Student: How does a binder grip a surface where small hydrophobic patches lie among polar side chains, acidic groups and exposed backbone? That is the problem this winged helix-turn-helix transcriptional regulator from Actinomycetes poses for a nanobody.

The target is: MCASRGVLQHVTGRWSALIVVALLENNAPMRFAAIRRRVDGISDRMLSQTLGQIEREGIVVRTVHSTIPPHVEYGLTALGQKIAEPLTALIGIIESELPHVLAAQKAFDDADERRS

The starting nanobody is: QVQLQESGGGLVQAGGSLRLSCAASGRTDDLSTVGWFRQAPGKEREFVTAINLYRDVTNYADSVKGRFTISRDNAKNTAYLQMNSLKPEDTAVYYCAGSFIQLTRKPEDYDYWGQGTQVTVSS

Modelled complex:
């Protein structure tokens, strides 16, 4: 159970989740720059670190097609697709329910101000 | 540690049909994609079609769209290539290939290959 919690933390992390969702929605492997464009706000360093981690976990494969000129792509494994599916659904629910979440936050914050 | 075996090749007249099968055995749980490639004499191996085993996404080379159909039966670990309206230029050795990653047209992304089955289309 402890090992699975560590993997859960990694794959549900902001950048990991967005990267695997981007790859799933693309339905084909992607180059580093293409992933960066799909994952708003990620830096090159963070993308490289996150890709390395999910590669180590067997979620993506890094493929070198050529070195001159450099052509490298990342693609989801079977495991990666199985993980990315529920993450895509979860993100979709959060996006569709965001007004409800924001209203609840406001109601809580308004009640808390009256106690101060 | 995946083995792929093609079957169903043969000789057919132009306009005819053939159905190829690709049976997968061994550690098939890691397969994400099954593809078909073909190689005519004196030519490089070319992409024909592929199917994603998890999302029902397919891809076809332009030269075979509307004539060829890829399908799968995951319970039998088998992919099928239905080839209709065959032309002499479809003559080639057809290879089944398996990949660990989501659908790709690139042969270097395929980790396992069958021995090939000859398809010959006479005019």
């Amino acid at each position: 159970m402890c090992a699975s919690r560590g993997v859960l933390q990694h794959v549900t992390g902001r950048w990991s989740a967005l990267i695997v969702v981007a790859l799933l929605e693309n339905n084909a492997p992607m180059r580093f720059a293409a992933i960066r464009r799909r994952v708003d706000g990620i830096s090159d360093r963070m993308l490289s670190q996150t890709l390395g981690q999910i590669e180590r976990e067997g979620i993506v494969v890094r493929t070198v097609h050529s070195t001159i000129p450099p052509h490298v792509e990342y693609g989801l494994t079977a495991l990666g697709q199985k993980i990315a599916e529920p993450l895509t659904a979860l993100i979709g629910i959060i996006e569709s329910e965001l007004p409800h979440v924001l209203a609840a936050q406001k109601a809580f914050d308004d009640a808390d101000e009256r106690r101060s | 540690q995946v083995q792929l075996q093609e079957s169903g090749g043969g000789l057919v007249q132009a306009g005819g049909s053939l159905r190829l099968s690709c049976a997968a055995s061994g550690r098939t749980d890691d397969l994400s994609t099954v593809g078909w490639f073909r190689q005519a004499p004196g030519k490089e191996r070319e992409f024909v079609t592929a199917i994603n085993l998890y999302r029902d996404v397919t891809n076809y080379a332009d030269s075979v769209k509307g004539r060829f159909t890829i399908s799968r039966d995951n319970a039998k670990n088998t992919a099928y290539l239905q080839m209709n309206s065959l032309k002499p230029e479809d003559t080639a050795v057809y290879y089944c290939a398996g990949s660990f990653i989501q659908l790709t047209r690139k042969p270097e992304d395929y980790d396992y290959w069958g021995q090939g089955t000859q398809v010959t289309v006479s005019s």

Tutor: It has to cover nonpolar surface while finding partners for the polar groups it buries. All the structures and binding effects here come from computation rather than measurement. Numbering is sequential along each chain, with no antibody scheme, and every mutation is in the nanobody.

Student: With the starting design as the current lead, what does I101L/Q102F do?

Tutor: It is expected to reduce affinity greatly. In CDR3, I101 rests against the target's V61, G75 and L76, while Q102 hydrogen-bonds to the target backbone at L23 and L76. Phenylalanine's side chain cannot make such bonds, a plausible cause, but the variant has no reliable binding geometry and the mutations are not separated.

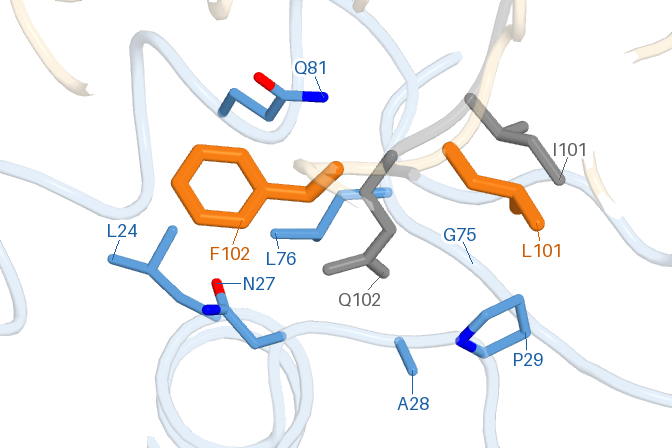
I101L/Q102F near target residues N27, P29, G75 and L76, with old side chains gray, new ones orange and the target blue. These views use one predicted model apiece and draw its polar contacts as dashes; the discussion ignores those that don't recur across predictions.

Student: What about S32P/Y54P?

Tutor: That is a far poorer predicted binder, with no clear placement on the target. S32 in CDR1 hydrogen-bonds to the target's Q81 and A78 backbone, and Y54 in CDR2 lies against its A78 and K82. Prolines remove both hydroxyls and may distort the loops.

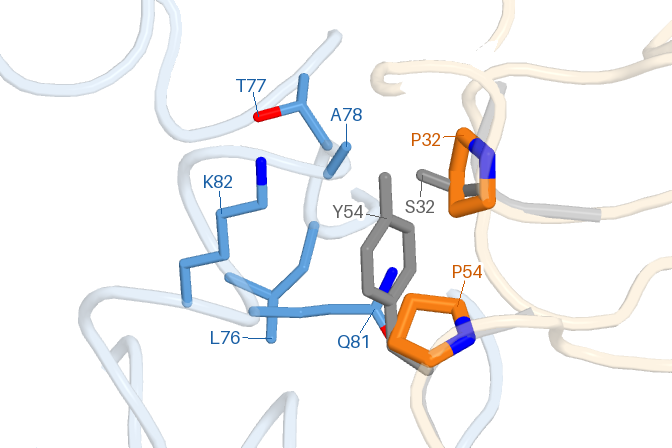
S32P/Y54P overlaid on the earlier pose, beside target A78, Q81 and K82.

Student: And F100V/I101N?

Tutor: It is predicted to bind far worse, and its position is uncertain. F100 only grazes target residues L76 to A78. Asparagine at 101 may suit the target's nonpolar V61 poorly, though either mutation could contribute.

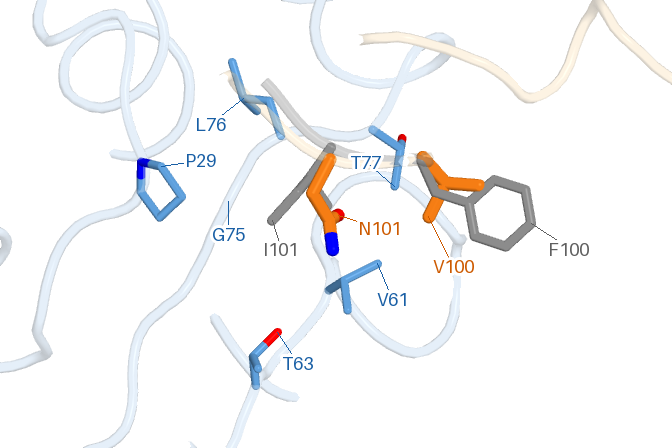
F100V/I101N overlaid on the earlier pose, near target V61, G75 and L76.

Student: How does L31F/D109Y fare?

Tutor: Predicted affinity falls sharply. L31 has no stable target contact, and D109 sits near the target's like-charged E73. Removing that repulsion sounds helpful, so the old contacts don't explain the result, and no new ones can be trusted.

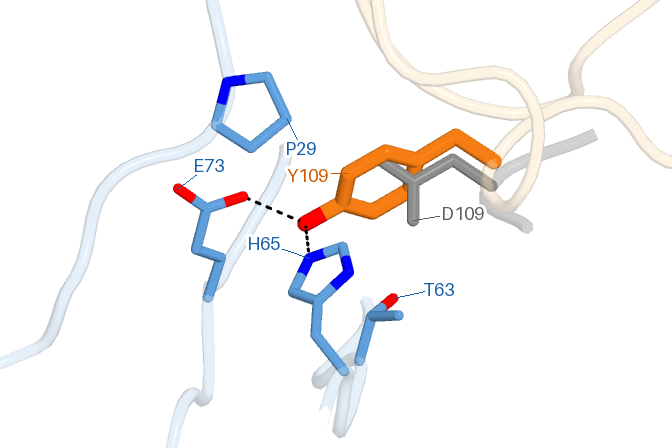
D109Y with target T63, H65 and E73.

Student: What happens with K106Q?

Tutor: Expected affinity is about unchanged, so the current lead stays. K106 touches the target's H65, hydrogen-bonds to H71 and forms a salt bridge with E73. Glutamine trades these for a hydrogen bond to H65, and the binder's T104 leaves target P29. The salt bridge seems dispensable.

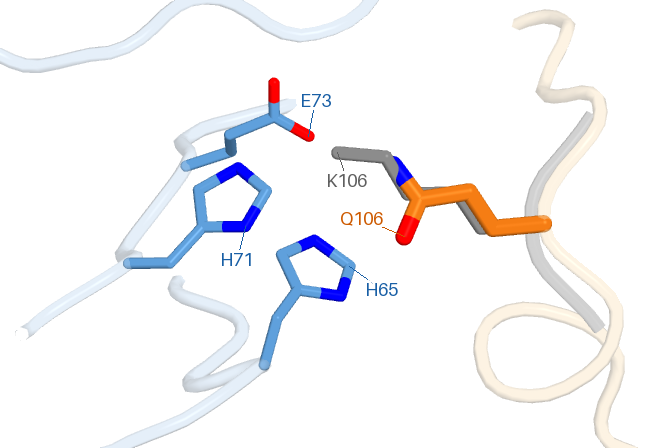
K106Q with target H65, H71 and E73.

Student: And S32Y?

Tutor: This variant is predicted to bind much worse and has no dependable bound structure. Serine sits close enough to hydrogen-bond with the target's A78 and Q81, so a long, rigid aromatic side chain may not fit.

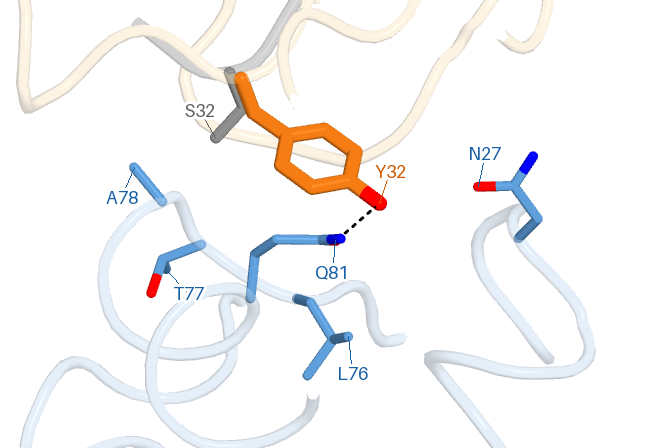
S32Y beside target T77, A78 and Q81.

Student: What does F100Y do?

Tutor: It is an equivalent predicted binder and is not kept. Either ring merely brushes the target's L76, T77 and A78, so the hydroxyl apparently adds little. The binder's T104 again loses target P29.

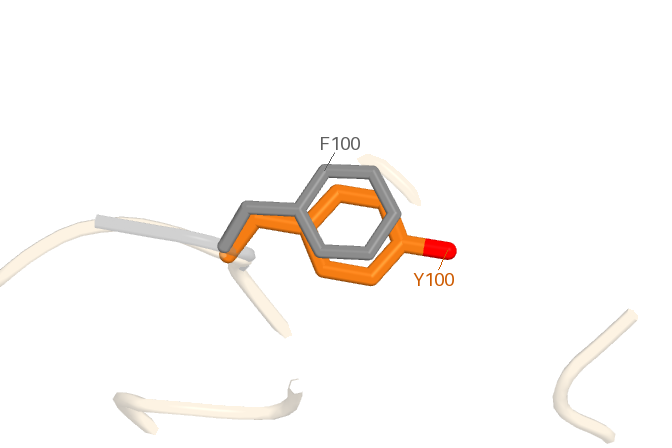
F100Y, with no target residue near enough to draw.

Student: How about S32R/R55K?

Tutor: A large drop in affinity is expected, with no credible docking. S32's hydrogen bonds are at stake, as is R55 in CDR2, which touches the target's L24, hydrogen-bonds to N27 and forms a salt bridge with E85. Arginine may crowd position 32, or lysine may fall short at 55.

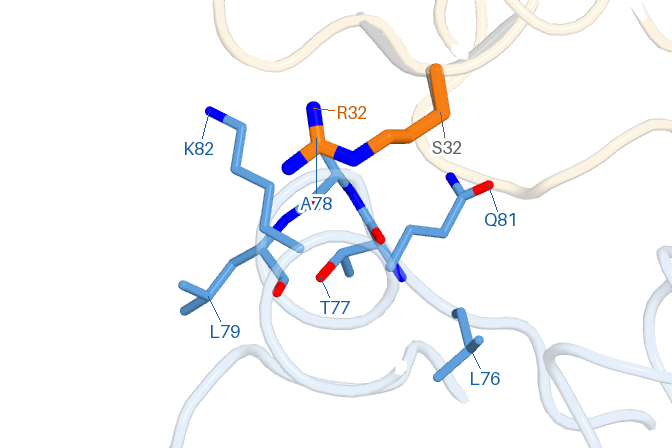
S32R overlaid on the earlier pose, near target A78, Q81 and K82.

Student: And R55S/Q102F?

Tutor: It is a much poorer predicted binder, without a settled interface. Serine is probably too short to reach the target's E85, and phenylalanine lacks the amide that glutamine offers the target backbone. Their shares of the loss are unknown.

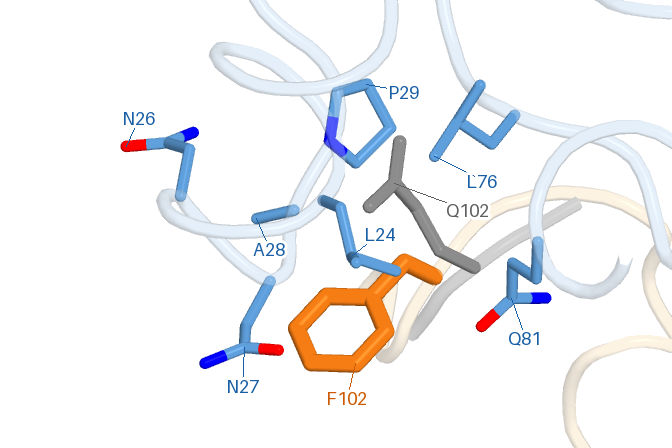
Q102F overlaid on the earlier pose, among target N27, A28, P29 and L76.

Student: What comes of D29T/R55K?

Tutor: It is predicted to bind worse. Either residue at 29 only skims target A78. K55 hydrogen-bonds to the target's N27 and L24 backbone but lacks the E85 salt bridge, and CDR3 loses some packing against target P29, G75 and L76. The missing bridge is a reasonable suspect, though R55K is not isolated.

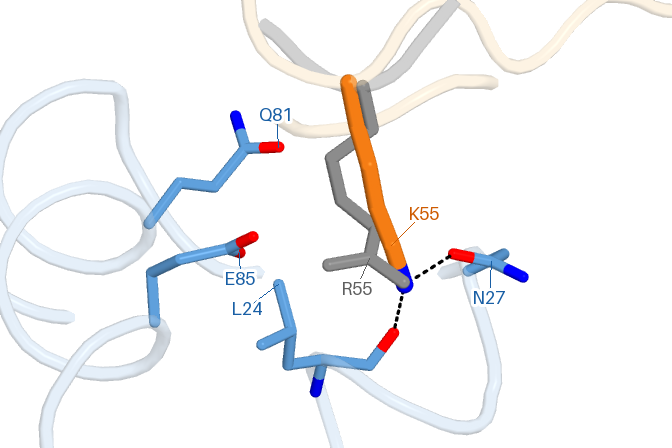
R55K with target L24, N27, Q81 and E85.

Student: What about F100E/I101T?

Tutor: This pair is expected to enhance affinity and becomes the current lead. T101 keeps the contact with target V61 and replaces packing against G75 and L76 with a hydrogen bond to the L76 backbone, while E100 stays peripheral. Target H65 now hydrogen-bonds to the binder's D109 instead of E108, and the binder's Q102 and T104 lose touch with target G75 and P29, respectively. Threonine's methyl and hydroxyl plausibly suit a nonpolar patch beside exposed backbone, but the credit belongs to the pair.

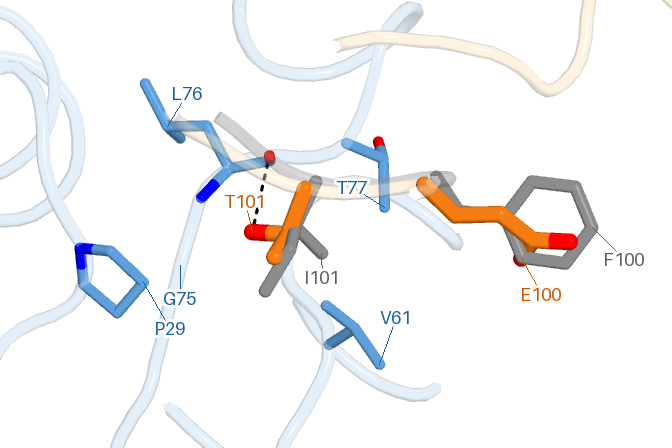
F100E/I101T near target V61, G75, L76 and T77.

Student: On that background, what does L31F do?

Tutor: It gives a poorer predicted binder. Leucine and phenylalanine both make only glancing contact with target A78, so the contacts leave this unexplained.

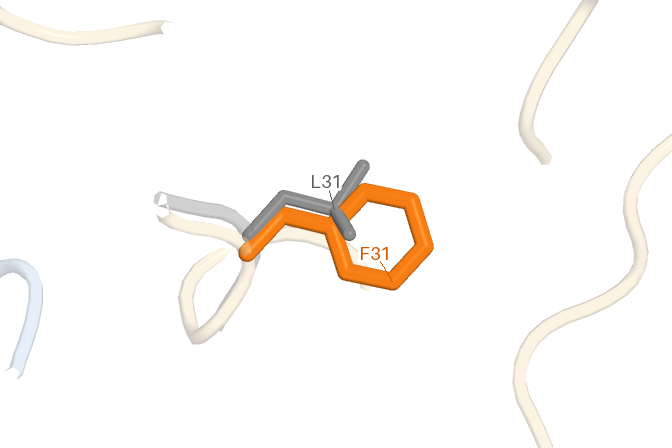
L31F, with no target residue near enough to draw.

Student: And Q102D?

Tutor: It is expected to reduce affinity severely, leaving no trustworthy complex. Q102 nestles against the target's N27, A28 and L76 and bonds to the L23 and L76 backbone. Aspartate is shorter, charged and has no side-chain hydrogen to donate, so it probably cannot satisfy backbone carbonyls there.

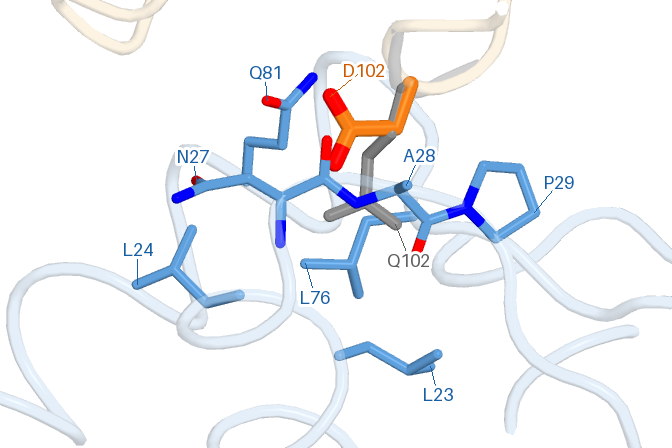
Q102D overlaid on the earlier pose, among target L23, N27, A28 and L76.

Student: How does S32L fare?

Tutor: It is predicted to bind better and joins the current lead. Serine's hydrogen bonds give way to leucine packing against the target's T77, A78 and Q81. The binder's R55 gains contact with target Q81 and T104 regains target P29, while Y54 leaves target A78 and K82. This spot seems to reward nonpolar coverage, with leucine fitting where tyrosine may be too bulky.

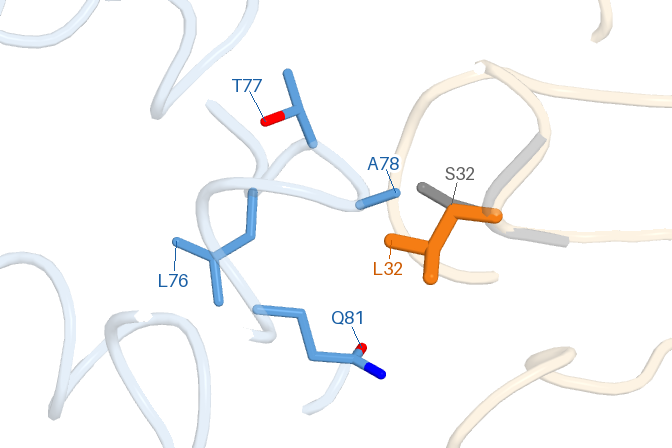
S32L against target T77, A78 and Q81.

Student: What happens with Q102V?

Tutor: Predicted binding is far worse, and the nanobody cannot be placed reliably. Glutamine reaches the target's L23 and L76 backbone while lying along N27, A28 and P29. Valine presumably lacks both the length and the polar tip needed.

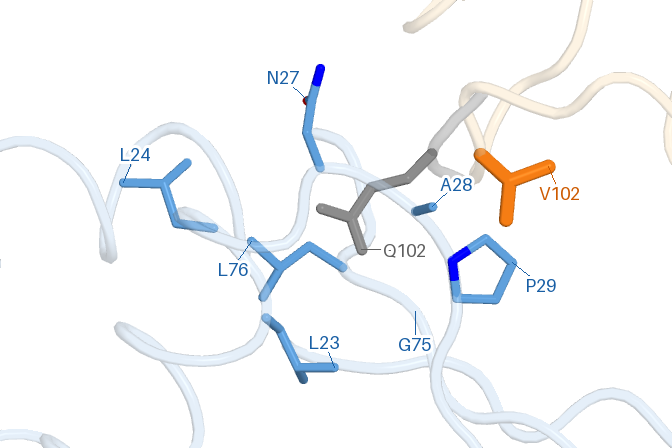
Q102V among target L23, N27, P29 and L76.

Student: And E100V/D109G?

Tutor: That is a better predicted binder, and both mutations are carried forward. Position 100 still hardly meets the target. Glycine gives up D109's hydrogen bond to target H65 but removes a negative charge near target E73. The binder also loses K106's salt bridge to E73 and T104's contact with target P29. Less repulsion or a more flexible loop could explain the gain, though neither mutation is tested alone.

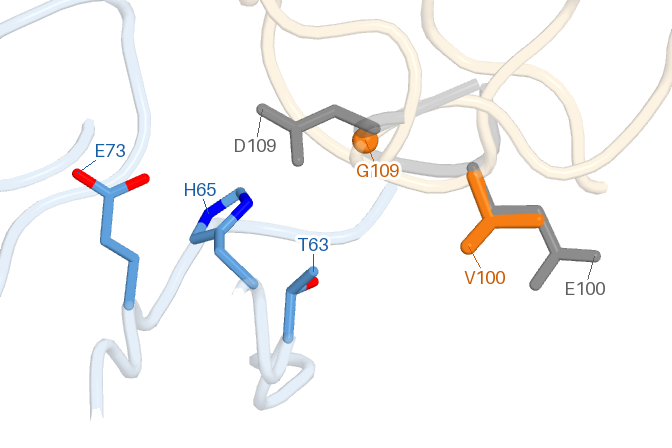
E100V/D109G with target T63, H65 and E73.

Student: What does L31I do?

Tutor: It leaves expected affinity essentially level, and the current lead stands. Isoleucine loses leucine's faint contact with target A78, while the binder's K106 and E108 settle against target H65 without evident benefit.

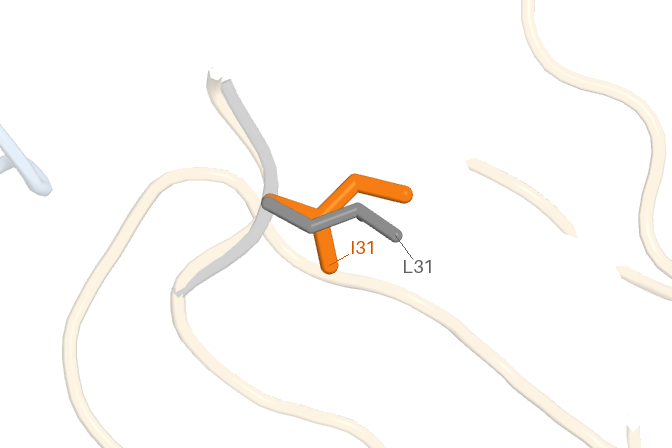
L31I, with no target residue near enough to draw.

Student: How about N52A/T101D?

Tutor: It is predicted to bind far worse, with no well-defined interface. Alanine cannot keep N52's hydrogen bond to target Q81, and aspartate would put a charge where T101 meets target V61 and the L76 backbone. Either could be costly.

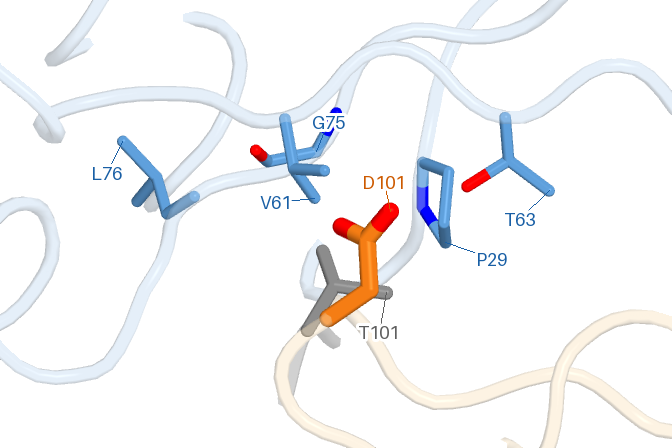
T101D overlaid on the earlier pose, near target V61, G75 and L76.

Student: And L32Y/Q102V?

Tutor: A steep loss of affinity is expected, and the bound arrangement is unresolved. The variant replaces both the leucine covering target T77, A78 and Q81 and the glutamine that bonds to the target backbone. That agrees with the earlier predictions for Y32 and V102 separately.

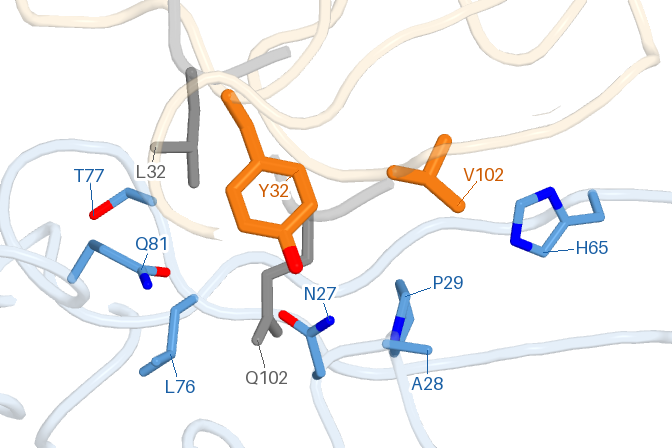
L32Y/Q102V near target N27, P29, L76, T77 and Q81.

Student: Which design comes out best overall?

Tutor: The one carrying S32L/F100V/I101T/D109G. It is predicted to bind far better than the start, with a confidently modelled interface.

Its sequence is: QVQLQESGGGLVQAGGSLRLSCAASGRTDDLLTVGWFRQAPGKEREFVTAINLYRDVTNYADSVKGRFTISRDNAKNTAYLQMNSLKPEDTAVYYCAGSVTQLTRKPEGYDYWGQGTQVTVSS

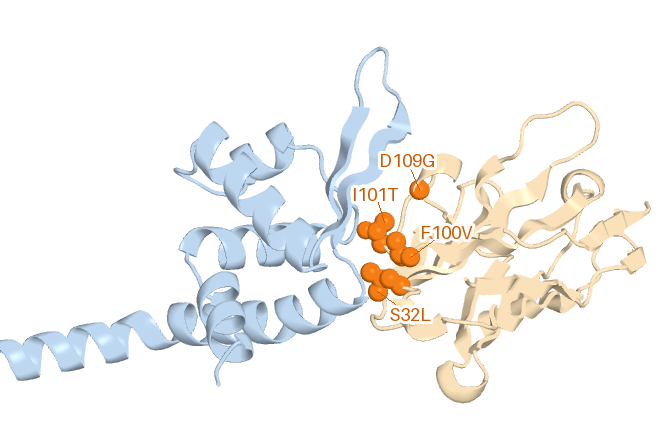
The final complex, with the target pale blue, the binder pale orange and side chains that differ from the start as orange spheres.

Student: So what does this target want from a binder?

Tutor: The predictions favor a CDR3 that hydrogen-bonds to exposed target backbone: glutamine at 102 for the target's L23 and L76, and probably threonine at 101, which also touches target V61. They favor leucine at 32, over the target's T77, A78 and Q81. In CDR2, they support keeping R55 for target N27 and E85, with N52 bonding to target Q81 and V57 resting on N27, although none of these is tested alone.

Binder position 100 appears tolerant, 106 accepts lysine or glutamine, and glycine at 109 avoids an acid beside target E73. The predictions argue against aspartate or valine at 102, tyrosine at 32 and phenylalanine at 31. Less certainly, because the mutations come in pairs, they disfavor phenylalanine at 102, asparagine or aspartate at 101, tyrosine at 109, prolines at 32 and 54, and a shorter side chain at 55.